Side-chain replacements in a minibinder for a bacterial CHRD domain-containing protein

A loop valine, directly after a proline, was the most distinctive residue of the site: the starting binder gathered both acidic and aliphatic side chains around it. The target was a bacterial CHRD domain-containing protein, possibly represented here by a single domain.

Target sequence: MTLITKSPAYARLSAATLLLAALSTGAAFAADIKVTLSGTNEVPPVTTSASGGGTIMVSNEGSVTGGVTTMGVAGTAAHIHEGAPGKNGPVIVPLVKEGDAYKVPAGAKLTEAQMASFKAGNLYINVHSAANPGGEIRGPLK

Starting binder: PTRAQVLEQMREVANDQRDVARLAAEYAARPGLSRRTRRIYRYLGRVGRRYWRALRRLYRRLRQ

This is the structural model for those sequences.
Amino acid sequence: MTLITKSPAYARLSAATLLLAALSTGAAFAADIKVTLSGTNEVPPVTTSASGGGTIMVSNEGSVTGGVTTMGVAGTAAHIHEGAPGKNGPVIVPLVKEGDAYKVPAGAKLTEAQMASFKAGNLYINVHSAANPGGEIRGPLK
Amino acid sequence: PTRAQVLEQMREVANDQRDVARLAAEYAARPGLSRRTRRIYRYLGRVGRRYWRALRRLYRRLRQ
Repeated sequence: MTLITKSPAYARLSAATLLLAALSTGAAFAADIKVTLSGTNEVPPVTTSASGGGTIMVSNEGSVTGGVTTMGVAGTAAHIHEGAPGKNGPVIVPLVKEGDAYKVPAGAKLTEAQMASFKAGNLYINVHSAANPGGEIRGPLK
Repeated sequence: PTRAQVLEQMREVANDQRDVARLAAEYAARPGLSRRTRRIYRYLGRVGRRYWRALRRLYRRLRQ
């Protein structure tokens, strides 16, 4: 009989306590932004059947993680840009293409000014293509 | 597309590639990044600088 494996207090308390502390810290500052990419959001608007979506996470300290996937487009690049709806602006985070997925590389972080733009709804992500080098599908980070 | 629309799109793409090259340098200088992550940023920067230079040359030729 394996009586040592039946020490419920040891196994139950230790793991639960550590997990709760880690989850509380992480959950307090993580925001998941569901992004939907479409040609109608591009500037100027793009007529396309391509679509895309995914999740971008922005921490309270400005760290950025996540990515998007696409369908119906052979994307050449993807970026997070500064820009209000209806406006184009500079790249602030380049993404790494992995097939139809575009991932935020490790260590991406917003400046204080870019964090203010994020909170104001003035960041967007888009995917560029050979047919639409300025962007084929776009979505706001909000 | 009109010539003006093509030139504007080329200008926007050239600006994007310049921004990527600048960001690659800034990120590569940050502490705590892995060697692989720094290599990714250096690659993105190299590609961006090459395309930016080529697009800038073409843009200036077409604008004249």

All structures and changes in binding were computed, and none was confirmed by measurement.

That valine was V91. The 64-residue binder laid its first helix across V91 and nearby target residues, while its second helix met the target's P94, P105 and A106. All replacements were in the binder, and residues numbered above 64 belong to the target. Each variant was made from and compared with the baseline, the best design up to that point.

Variant 1. V20N replaced a first-helix valine that rested against the target's V91 and P94. After this replacement, predicted affinity was far lower. The binder could no longer be placed with confidence, probably because a polar amide was a poor match for two hydrocarbon side chains.

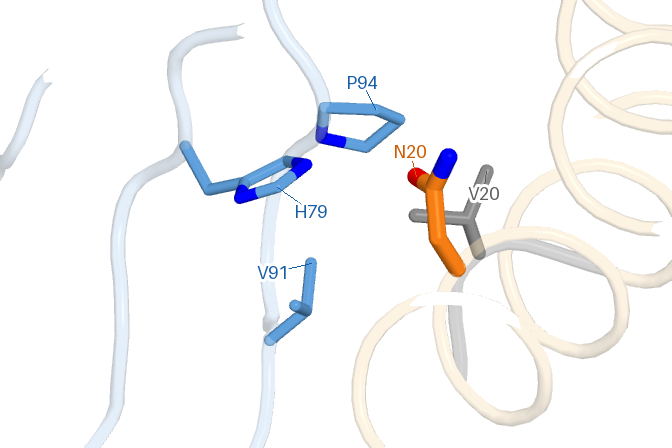
V20N beside target H79, V91 and P94, with the old side chain gray, the new one orange and target residues blue. Throughout, dashed lines are the polar contacts of just the one model drawn; the text follows the consensus of the predictions, so the two can differ.

Variant 2. Y27Q changed a first-helix tyrosine that lay against the target's A108. The variant showed a loss in predicted affinity. Glutamine only grazed G107, which suggested that its amide found no useful partner on this target loop.

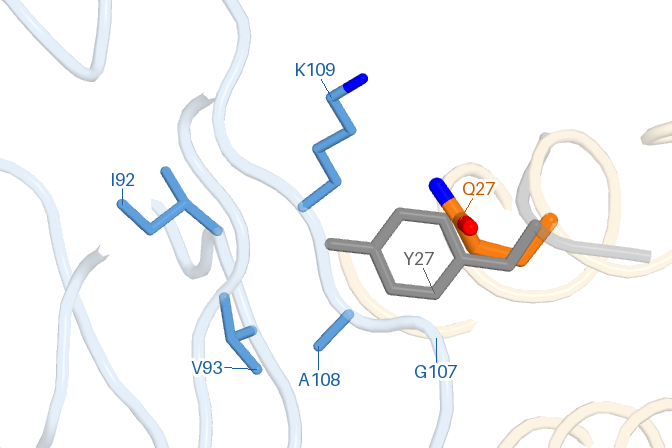
Y27Q with target I92, V93, G107, A108 and K109.

Variant 3. V13L lengthened a first-helix side chain in contact with the target's P133. The predicted outcome was a loss of binding. Leucine still met P133, but the hydrogen bond from binder E12 to N88 disappeared. The extra bulk may have nudged this end of the helix.

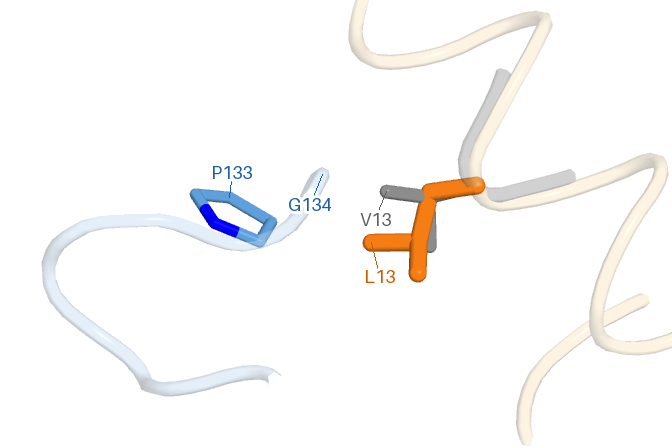
V13L beside target P133 and G134.

Variant 4. D19M replaced a first-helix aspartate that touched the target's P90 and V91 and hydrogen-bonded to the V91 backbone. Computed binding was much weaker. No reliable pose emerged. Methionine could offer hydrophobic contact, but it presumably could not stand in for a carboxylate accepting a backbone hydrogen bond.

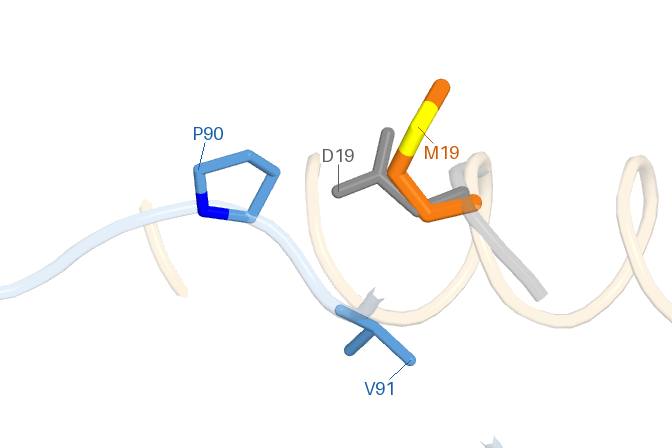
D19M beside target P90 and V91.

Variant 5. V20F and R30Y changed the valine over the target's V91 and P94 and a loop arginine that hydrogen-bonded to the G107 backbone. The prediction was a large impairment. The binding arrangement became uncertain. Phenylalanine may have been too big for the valine's space, although neither replacement was tested alone.

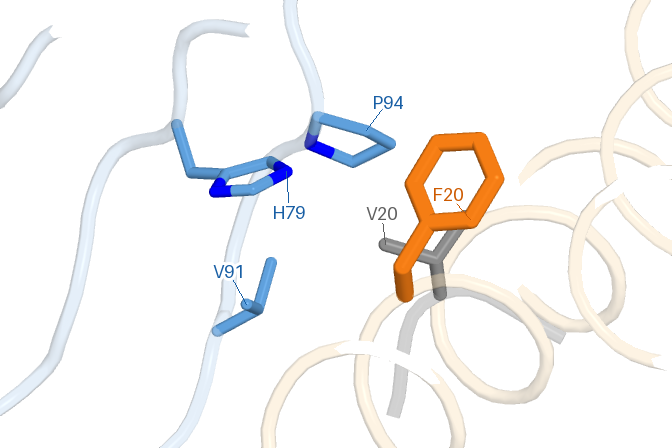
V20F laid onto the earlier design's pose, with target H79, V91 and P94.

Variant 6. Y27A removed the ring that leaned on the target's A108. Relative to the baseline, the modelled association was about the same, and the replacement was not kept. Alanine made no lasting contact, while binder E12 lost its bond to N88 and D19 its contact with P90. The ring thus seemed dispensable, so its absence alone could not explain the glutamine result.

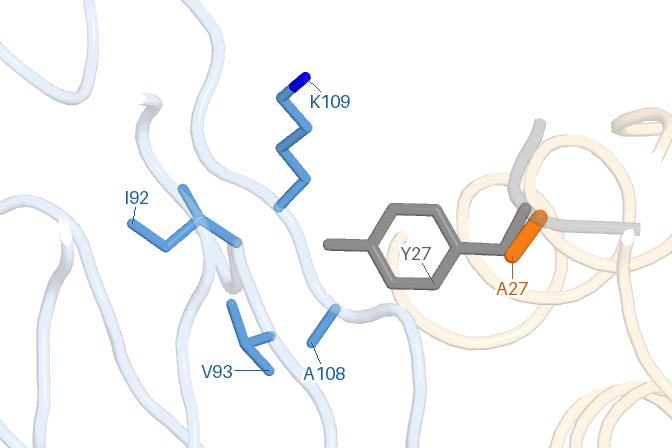
Y27A with target I92, V93, A108 and K109.

Variant 7. Y51L replaced a second-helix tyrosine that had no consistent contact with the target. Predicted affinity was higher afterward, and this became the baseline. Leucine also stayed off the target, but binder Y41 gained a hydrogen bond to the A108 backbone as E12 lost its bond to N88. Leucine's preference for helices may have helped indirectly.

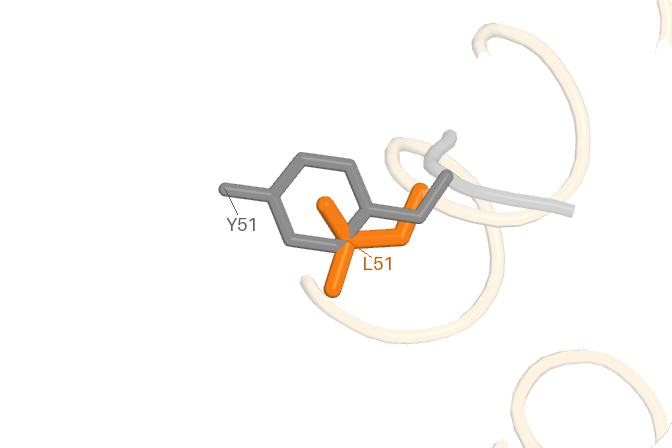
Y51L, with no target residue near enough to be drawn.

Variant 8. D16E lengthened a first-helix aspartate lying against the target's V91, and Y27D replaced the tyrosine that now both touched A108 and hydrogen-bonded to the K109 backbone. The pair gave a large loss in predicted affinity. No dependable complex was obtained. Crowding near V91 or a misplaced charge near A108 could have contributed, but the two were not separated.

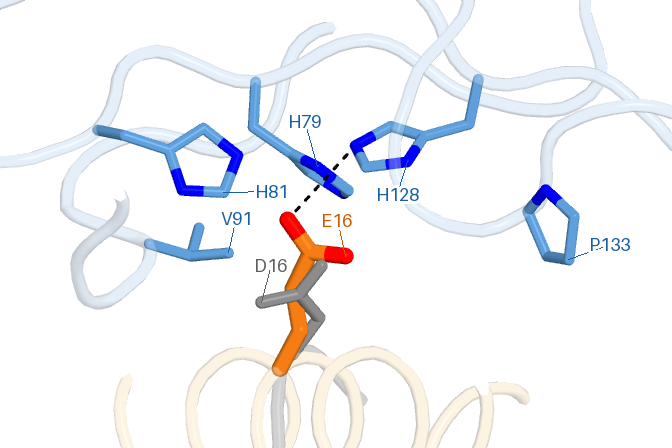
D16E with target H79, H81, V91, H128 and P133.

Variant 9. R22M replaced a first-helix arginine that just brushed the target's V91, and R30Q replaced the loop arginine bonded to the G107 backbone. The predicted outcome was a gain in binding, and both joined Y51L in the baseline. M22 had no persistent target contact, while Q30 kept the backbone bond. Binder I40 gained contact with P105, and Q9 left P133. Shedding positive charge from an arginine-rich binder may have helped, but neither replacement could be credited alone.

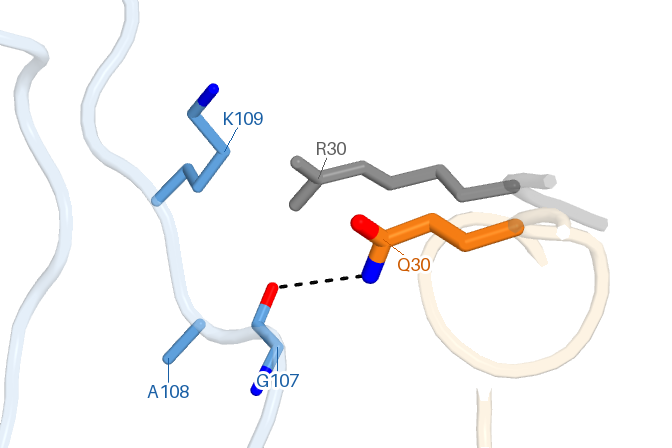
R30Q beside target G107, A108 and K109.

Variant 10. L44H changed a second-helix leucine seated on the target's P94 and V96. Much weaker binding was computed. Histidine held no stable contact, and binder I40 came away from P105. A polar, flat ring was probably ill suited to this hydrophobic stretch of strand.

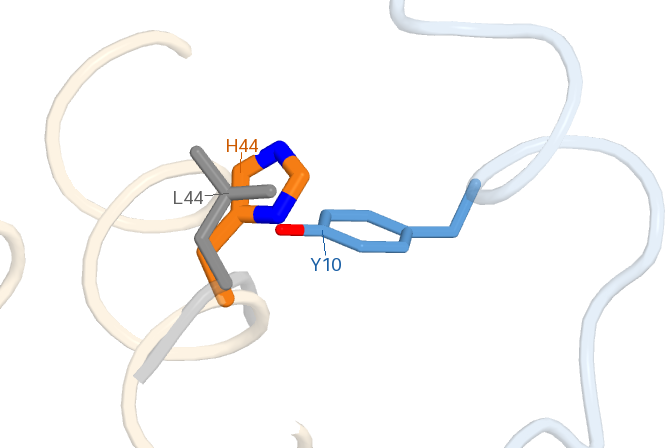
L44H, with the old binder laid onto the new pose and target Y10 drawn.

Variant 11. Q30E turned the loop amide that bonded to the target's G107 backbone into a carboxylate. A large impairment was predicted. The binder had no trustworthy placement. Arginine and glutamine can donate a hydrogen bond to a backbone carbonyl, whereas glutamate normally cannot, which offered a likely explanation.

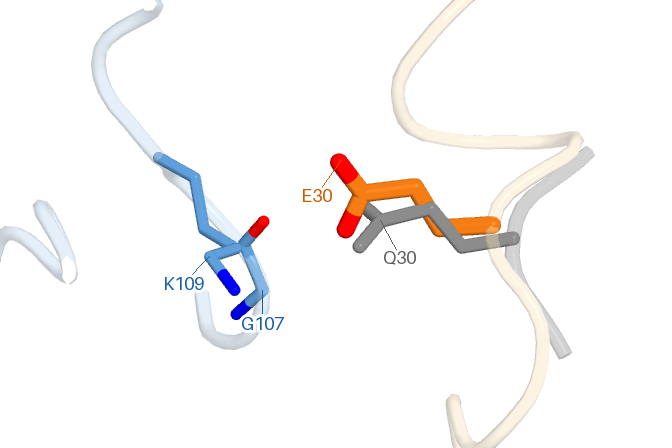
Q30E laid onto the earlier design's pose, with target G107 and K109.

Variant 12. V47A shortened a second-helix valine with no regular target contact. Relative to the baseline, it weakened the modelled association. Alanine likewise stayed clear of the target, while binder Q30 settled against G107 and I40 lost P105. The valine may have supported the binder's own packing, though the contacts did not establish this.

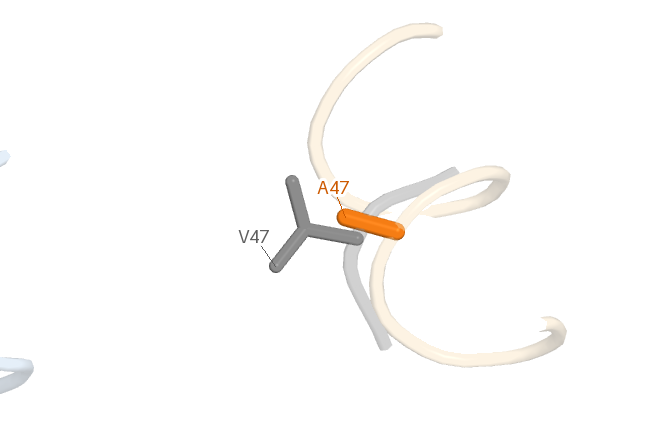
V47A, with no target residue close enough to appear.

Variant 13. I40F replaced a second-helix isoleucine that spanned the target's V96 and P105. After the replacement, predicted affinity was far lower. Phenylalanine retained only V96, binder V20 lost P94, and Y41 lost its bond to the A108 backbone. The larger ring probably disturbed the seating of both helices.

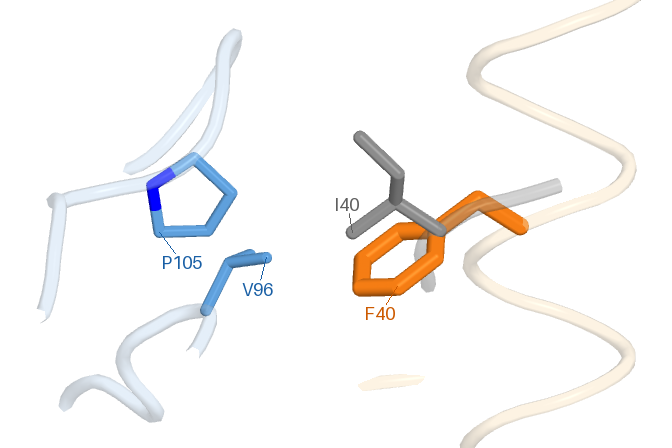
I40F beside target V96 and P105.

Variant 14. E8A removed a first-helix glutamate with no sustained target contact, and I40F replaced the isoleucine on V96 and P105. This variant showed a large loss in computed affinity. A8 remained off the target, F40 met only V96, and the bond from binder Y41 to A108 was again missing. Given variant 13, I40F seemed sufficient to explain the loss.

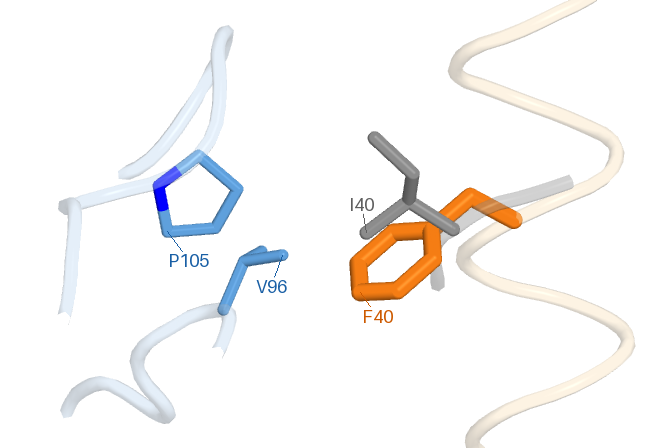
I40F in the paired variant, with target V96 and P105.

Variant 15. D16T replaced the first-helix aspartate next to the target's V91. The predicted outcome was a large loss of binding. No convincing pose remained to explain it. Threonine lacks the charge and branches close to the backbone, so it may have fitted poorly near the target's histidines or strained the helix.

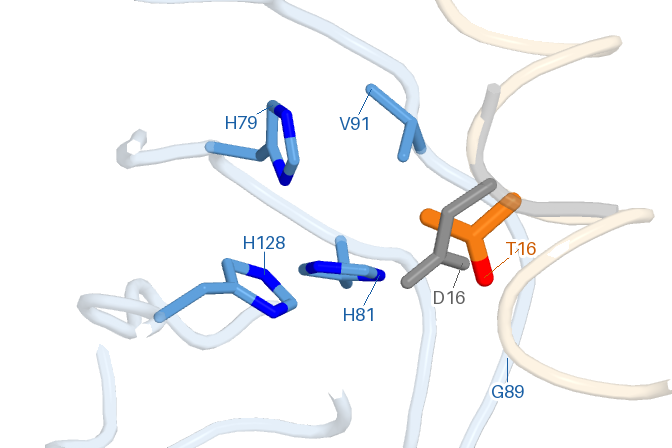
D16T laid onto the earlier design's pose, with target H79, H81, G89, V91 and H128.

Variant 16. Q5E changed a first-helix glutamine without lasting target contact, and L44H changed the leucine on P94 and V96. Computed binding was much weaker. Neither new residue engaged the target steadily. Binder V20 lost P94, I40 lost P105, and Y41 lost its bond to A108. L44H was the likely cause, given its effect alone.

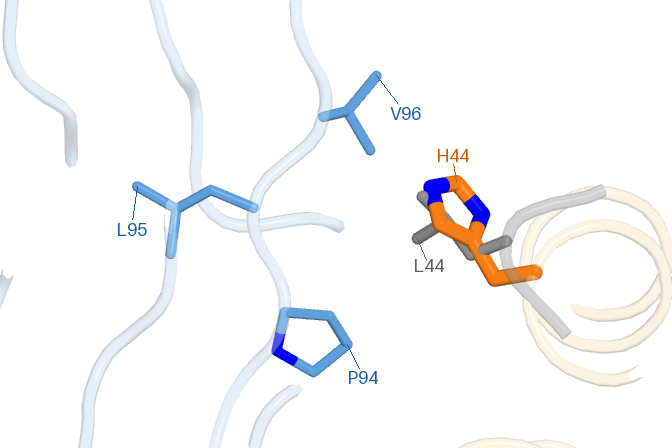
L44H with target P94, L95 and V96.

Variant 17. I40F and L44H replaced the aliphatic pair that covered the target's P94, V96 and P105. The prediction was a large impairment. F40 touched only V96, and H44 found no steady partner. Binder Q30 moved against G107, but T37 left A106 and Y41 lost its bond to A108. Each replacement had been unfavorable alone, and apparently neither compensated for the other.

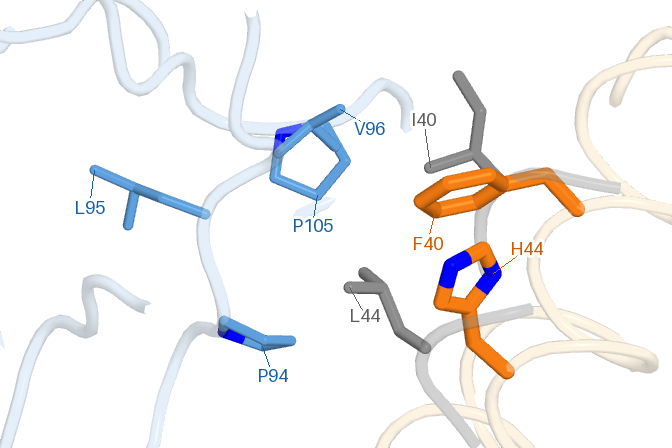
I40F and L44H with target P94, L95, V96 and P105.

Variant 18. L44H replaced the leucine over the target's P94 and V96, and R49L replaced a second-helix arginine with no consistent target contact. Relative to the baseline, they greatly weakened the predicted association. Neither new side chain held on to the target. Binder Q30 gained packing against G107, but Y27 lost its bond to K109, T37 left A106, and I40 left P105. The histidine again seemed the main cause.

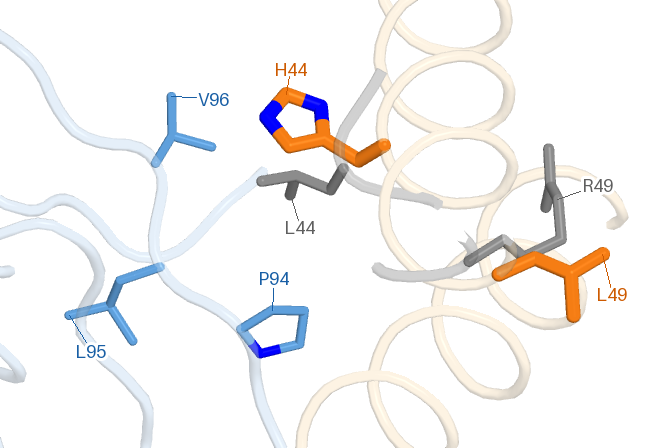
L44H and R49L, with target P94, L95 and V96.

The best design overall was variant 9, which carried R22M, R30Q and Y51L. It was predicted to bind far better than the starting binder, and its interface was modelled with confidence.

Final binder: PTRAQVLEQMREVANDQRDVAMLAAEYAAQPGLSRRTRRIYRYLGRVGRRLWRALRRLYRRLRQ

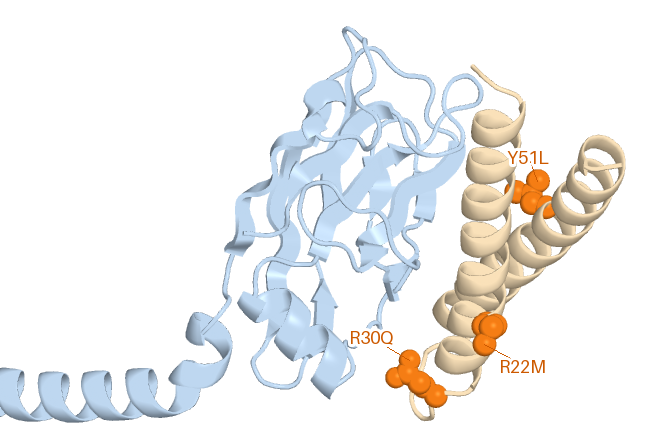
The whole final complex, with the target pale blue, the binder pale orange and side chains that differ from the start as orange spheres.

The predictions favored aliphatic side chains of moderate size on the target's valines and prolines. In the final model, binder V20 met H79, V91 and P94, I40 met V96 and P105, and L44 met P94 and V96. Valine was preferred to leucine at binder position 13, against P133. Binder L23 covered V91, I92 and P94, although it was never varied.

Around this patch, the predictions favored aspartates at binder positions 16 and 19 beside V91, with D19 bonding to its backbone, and a hydrogen-bond donor such as glutamine at position 30 for the G107 backbone. Binder Y41 bonded to the backbone of P105, A106 and A108, but its importance was untested. Y27 made contacts yet could give way to alanine, and the bond from E12 to N88 did not track the outcomes. Away from direct contact, the models preferred leucine to tyrosine at binder position 51 and valine to alanine at 47, while M22 was assessed only together with Q30.

The replacements the predictions most clearly disfavored were polar ones at binder positions 20 and 44, a bulky ring at 40, a negative charge at 30, and those that removed either aspartate beside the target's V91.